Mutations in a minibinder against the selenium delivery protein YdfZ

The target is the selenium delivery protein YdfZ from Enterobacteriaceae: MSPVMRGNPRALAVSLKGENTMMTYDRNRNAITTGSRVMISGTGHTGIIKAIESEGLDAGQIRRGKTVIVEGCEGKFAPVELIRLGMN

The starting design is a 66-residue minibinder: SSRRREREVNRIGREFVRAIRELRAGGDRRAIRRRLRRLLRRAERVGFRNVVRYLRDEYRRAMAAA

Structure prediction before any mutation:
Amino acid sequence: MSPVMRGNPRALAVSLKGENTMMTYDRNRNAITTGSRVMISGTGHTGIIKAIESEGLDAGQIRRGKTVIVEGCEGKFAPVELIRLGMN
Amino acid sequence: SSRRREREVNRIGREFVRAIRELRAGGDRRAIRRRLRRLLRRAERVGFRNVVRYLRDEYRRAMAAA
Repeated sequence: MSPVMRGNPRALAVSLKGENTMMTYDRNRNAITTGSRVMISGTGHTGIIKAIESEGLDAGQIRRGKTVIVEGCEGKFAPVELIRLGMN
Repeated sequence: SSRRREREVNRIGREFVRAIRELRAGGDRRAIRRRLRRLLRRAERVGFRNVVRYLRDEYRRAMAAA
């Protein structure tokens, strides 16, 4: 049995390898990851997060840097400019 | 459906950003306020809470600057 079933990831919020724990937070501090549906605040366009560029960056750098690629949208976006579309 | 709701919120968001830009450029404040309020009501009917919260905050900020 896995001893980590009960625990949250330890050490740091930063995950450098794009694993299934690669997660950041939107404008309202909601969790977002690859596959999340979002609206881009500066344009109002919506799309699906394709990738979050996290290598070599800490959590703050990820959240405020142009680290997010949204499918169908040109350029990169900062997590703080995104708004996660809610689950119903 | 979720895709239909997403498309509607995309339209609302784009129209909202346009109205805010017009307000900042000196557009008709009373008419733009009515547009923004209609967009907020549409967003509330779609029901994405995070979007509604964001648009309400943007509305309040834009009107306070007025």

All structures and binding effects described here are computed predictions, and none has been measured.

The first mutant, V17N, is predicted to be deleterious relative to the starting design, which serves as the baseline. Val17, in the binder's first helix, rests against target Gly42 and Thr43. Asn17 hydrogen-bonds to the Thr43 backbone but leaves Gly42, while binder Val9 loses target Leu85 and binder Asn10 loses its hydrogen bond to the target's Thr46 backbone. The new bond probably does not repay the lost packing and the cost of removing water from an amide.

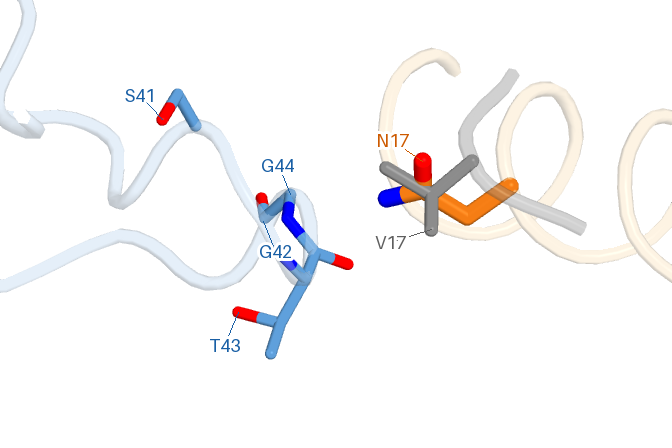
V17N is shown beside target Gly42 and Thr43, with the old side chain in gray, the new one in orange and target residues in blue. The close-ups each come from a single predicted structure, whose polar contacts are dashed; the description keeps to bonds found in a majority of the models.

R14L, also in the first helix, is predicted to be deleterious. Leucine lies against target His45 just as arginine does, but the binder again loses the contact of Val9 with target Leu85 and the bond from Asn10 to target Thr46. A hydrophobic contact with His45 is apparently not enough to improve this site.

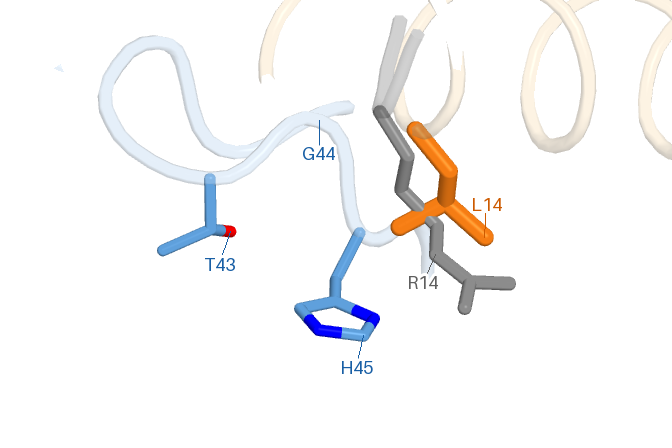
R14L is shown with target Thr43, Gly44 and His45.

At the same position, R14Y is predicted to be strongly deleterious. Whereas binder Arg14 sits against target His45, the tyrosine mutant cannot be placed reliably on the target. A bulky, rigid ring may fit poorly here, although there are no dependable contacts to confirm this.

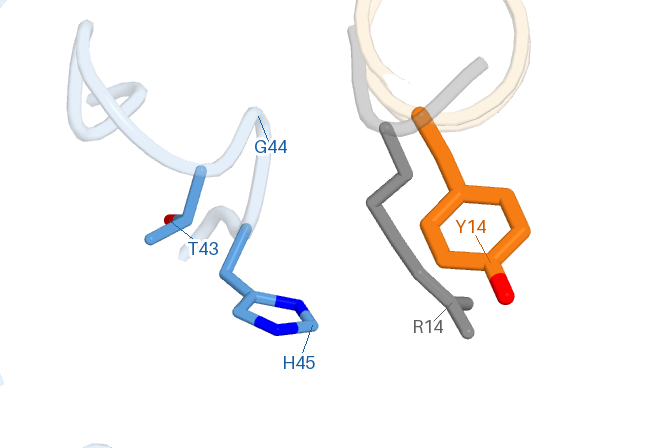
R14Y is shown near target Thr43, Gly44 and His45.

L55F, in the binder's third helix, is predicted to be beneficial and enters the baseline. Leu55 makes no consistent contact with the target, whereas Phe55 reaches target Met39. Aromatic rings pair well with the polarizable sulfur of methionine, which plausibly explains the gain. Binder Phe48 also picks up target Met87. These additions appear to outweigh the loss of binder Val51 from Met39, of binder Val9 from target Leu85, and of the bond between binder Asn10 and target Thr46.

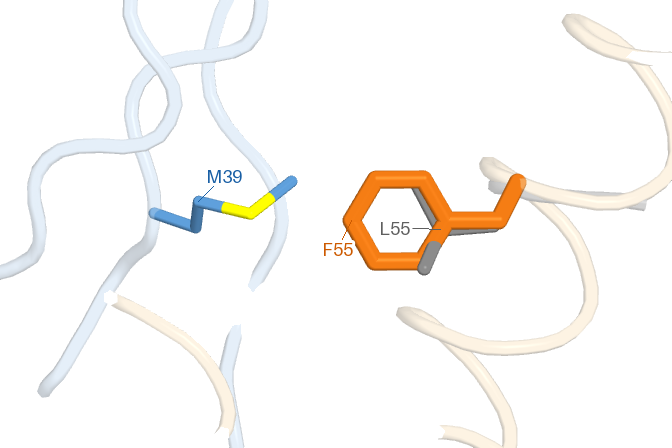
L55F is shown with target Met39.

Against this new baseline, V9L in the first helix is predicted to be deleterious. Binder Val9 now lies against target Met39, and the longer leucine meets target Leu85 instead. Binder Val51 regains Met39, but binder Phe48 and Arg53 lose target Met87 and Asn28, respectively, and binder Asn50 loses its hydrogen bond to target Asn30. The extra bulk may shift the binder enough to loosen contacts elsewhere.

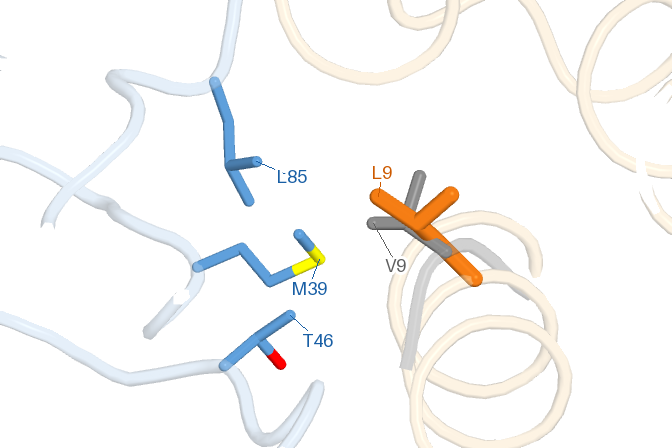
V9L is shown among target Met39, Thr46 and Leu85.

The double mutant F48H+R53E is predicted to be strongly deleterious. In the baseline, Phe48 in a binder loop covers target Leu85, Gly86 and Met87, and Arg53 in the third helix leans on target Asn28. The mutant has no reliable binding orientation. Histidine may be too polar for that nonpolar patch, and glutamate shortens the side chain and reverses its charge, but the two effects cannot be separated.

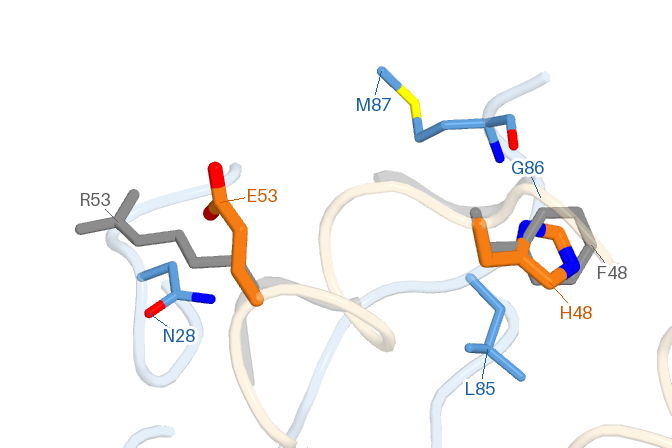
F48H+R53E is shown with target Asn28, Leu85, Gly86 and Met87.

A strongly deleterious effect is predicted for E6Q. Glu6, in the binder's first helix, forms a salt bridge with target Arg37, hydrogen-bonds to target Thr46 and packs against Thr46 and Leu85. Gln6 merely rests against Arg37, and binder Phe48 loses target Met87. Binder Val9 and Asn10 recover their original interactions without offsetting these losses. Because glutamine is nearly the same size as glutamate, the missing charge is the likely cause.

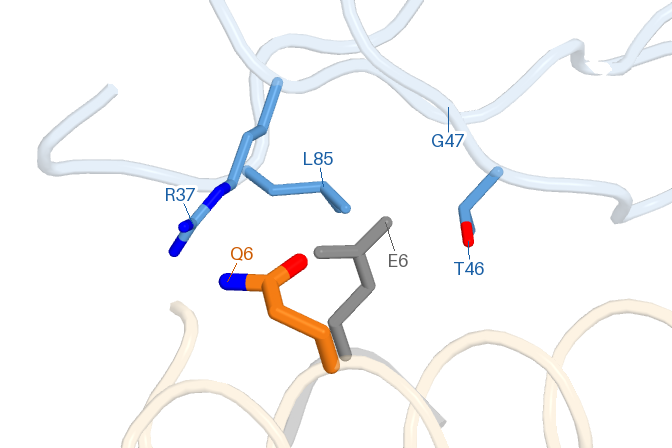
E6Q is shown with target Arg37, Thr46 and Leu85.

N10F, a helical turn further along, is predicted to be strongly deleterious. Binder Asn10 sits against target Thr46, whereas Phe10 lies over target Gly44 and His45. Binder Arg14, Val17 and Phe48 lose their respective contacts with target His45, Thr43 and Met87. The ring seems to displace its neighbors while offering no polar group to the nearby target backbone.

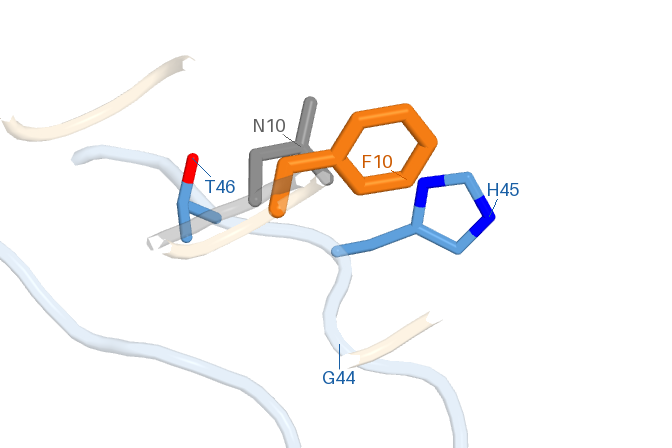
N10F is shown beside target Gly44, His45 and Thr46.

For R53Q, in the third helix, the predicted effect is deleterious. Binder Arg53 lies against target Asn28, but glutamine finds no lasting partner, and target Met87 contacts binder Asn50 in place of Phe48. Holding Asn28 may require the reach of arginine or its flat guanidinium group.

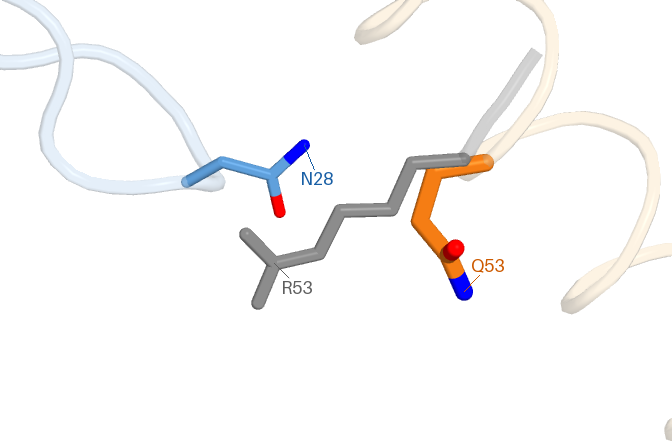
R53Q is shown with target Asn28.

E58D, further along the same helix, is predicted to be strongly deleterious. Binder Glu58 forms a salt bridge with target Arg27, whereas Asp58 makes no persistent contact, and binder Phe48 also loses target Met87. Aspartate keeps the charge but is one methylene shorter, which suggests that the carboxylate needs the full length of glutamate to reach its partner.

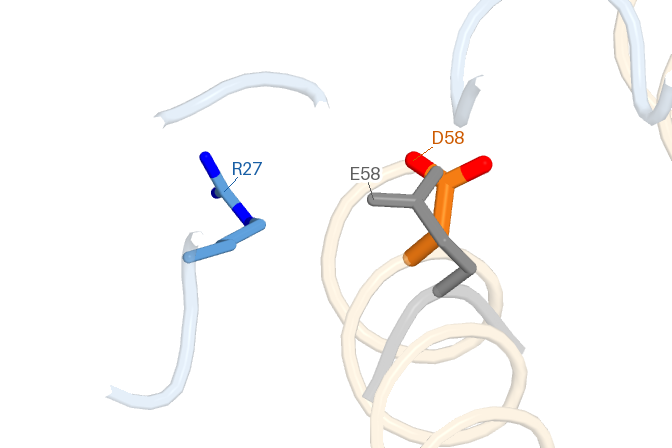
E58D is shown with target Arg27.

Back in the first helix, E6S is predicted to be strongly deleterious. Serine only grazes target Arg37, Thr46 and Leu85, all of which glutamate engages, and the salt bridge disappears. Binder Asn10 regains its bond to the Thr46 backbone, but binder Asn50 loses its bond to the backbone of target Arg84, and binder Arg53 leaves target Asn28. Together with E6Q, this suggests that a neutral polar group cannot replace the carboxylate.

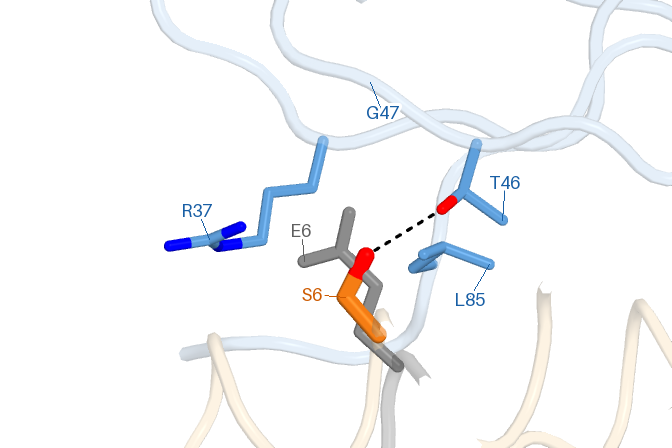
E6S is shown near target Arg37, Thr46 and Leu85.

Combining two first-helix mutations in R5V+N10L is predicted to be strongly deleterious. In the baseline, binder Arg5 only brushes target Met87, and binder Asn10 rests on target Thr46. The mutant yields no trustworthy arrangement of the complex, so neither mutation can be singled out. The outcome is nevertheless consistent with N10F, which also puts a nonpolar group at position 10.

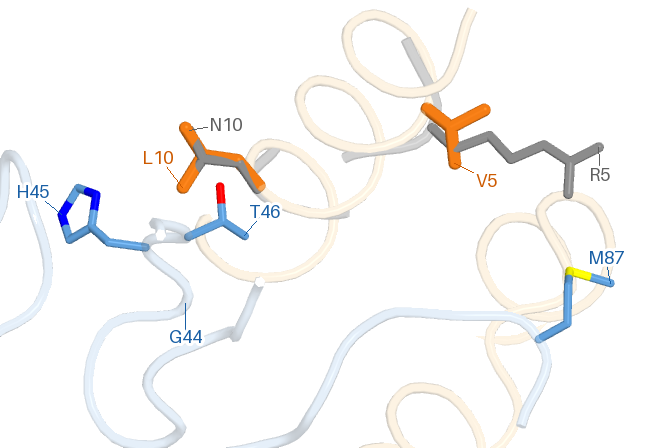
R5V+N10L is overlaid on the baseline's pose, with target Gly44, His45, Thr46 and Met87.

The prediction for R53M is strongly deleterious. Methionine fails to keep the contact that binder Arg53 makes with target Asn28, and binder Phe48 loses target Met87. A long, flexible side chain alone therefore seems insufficient. The contacts do not clearly explain why methionine fares worse than glutamine.

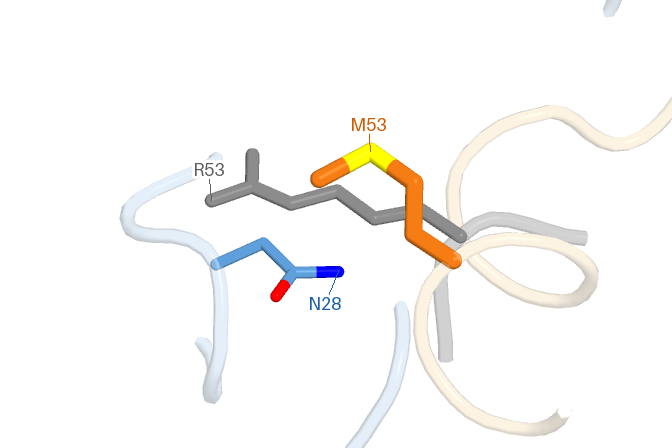
R53M is shown beside target Asn28.

N10E+R14V is predicted to be beneficial, and both mutations join L55F in the baseline. Where binder Asn10 only rests on target Thr46, Glu10 packs against target His45 and Thr46 and hydrogen-bonds to both His45 and the Thr46 backbone. Binder Val14 keeps the His45 contact of arginine and adds target Gly44. Elsewhere, binder Arg21 bonds to the backbone of target Gly42 and binder Val51 returns to target Met39, while binder Phe48 and Tyr54 lose target Leu85 and Met39, respectively. A compact valine may leave room for glutamate to accept hydrogen bonds from this target strand. Neither mutation is tested alone, however, so the gain belongs to the pair.

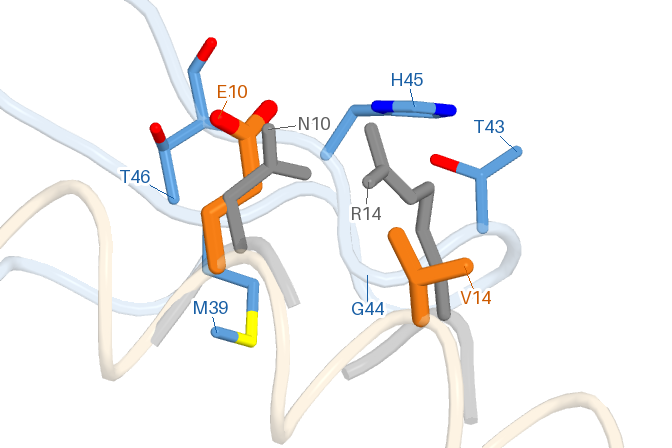
N10E+R14V is shown with target Gly44, His45 and Thr46.

Near the binder's N-terminus, S2I is predicted to be beneficial and is carried forward. Ser2 has no stable target contact, and Ile2 only skims target Met87. Binder Phe48 regains target Leu85 and binder Tyr54 regains target Met39, while binder Val9 and Val51 withdraw from Met39. A nonpolar side chain suits a neighboring methionine, but so faint a contact explains little, and the benefit may come indirectly from the restored aromatic packing.

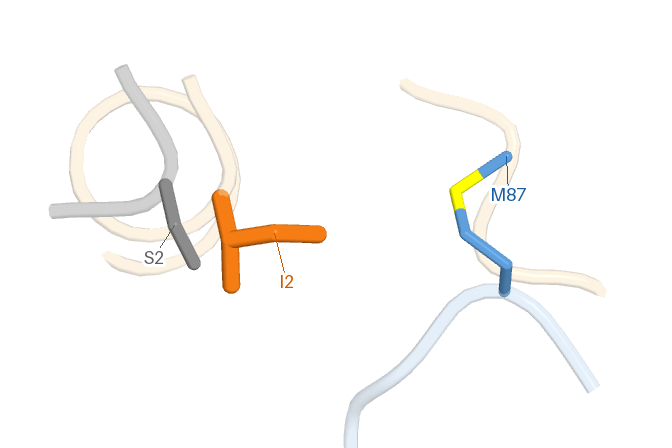
S2I is shown with target Met87.

R21Q, in the first helix, is predicted to be neutral, and the baseline keeps arginine. Binder Arg21 makes only marginal contact with target Gly42 in this baseline, and Gln21 has no regular partner, while binder Val9 gains target Leu85. Position 21 appears to contribute little.

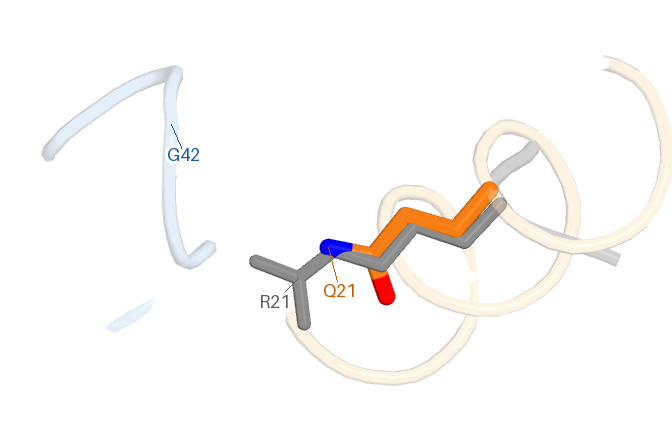
R21Q is shown near target Gly42.

The best design overall is S2I+N10E+R14V+L55F. Its interface is modelled with confidence, and its mutations together are predicted to be strongly beneficial relative to the starting design.

Its sequence is: SIRRREREVERIGVEFVRAIRELRAGGDRRAIRRRLRRLLRRAERVGFRNVVRYFRDEYRRAMAAA

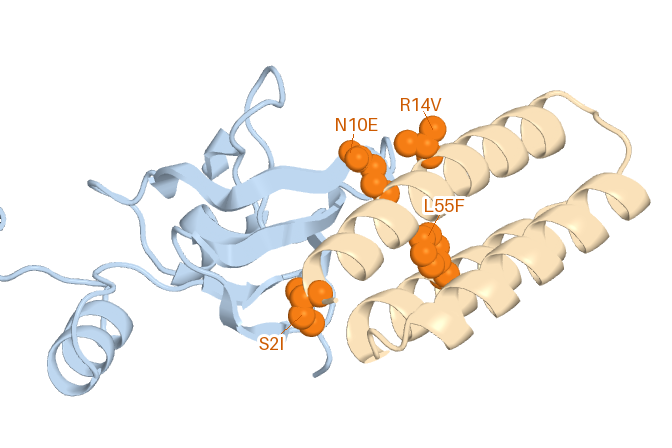
The final complex is shown with the target in pale blue, the binder in pale orange and the side chains that differ from the start as orange spheres.

The predictions favor a binder that meets target Arg37 and Arg27 with glutamates at positions 6 and 58, where charge and reach, respectively, appear to matter. They also favor aromatic side chains over the target's nonpolar surface: binder Phe48 on target Leu85, Gly86 and Met87, and binder Phe55 on target Met39. Binder Tyr54, which contacts target Arg27, Met39, Ser41 and Ile83, and binder Asn50, which hydrogen-bonds to target Asp26, Asn28, Asn30 and Arg84, are prominent in the final model, although no mutant tests them. Along target Gly42 to Thr46, the preferred binder combination is a hydrogen-bonding glutamate at 10 with compact valines at 14 and 17. Arginine is favored at binder position 53, against target Asn28, and isoleucine at position 2.

The predictions disfavor neutralizing binder Glu6, shortening Glu58, replacing Arg53, enlarging Val9 to leucine or exchanging Val17 for a polar amide. Aromatic residues and leucine are also best avoided at binder positions 10 and 14, although leucine at 10, like histidine at 48, is seen only alongside another mutation.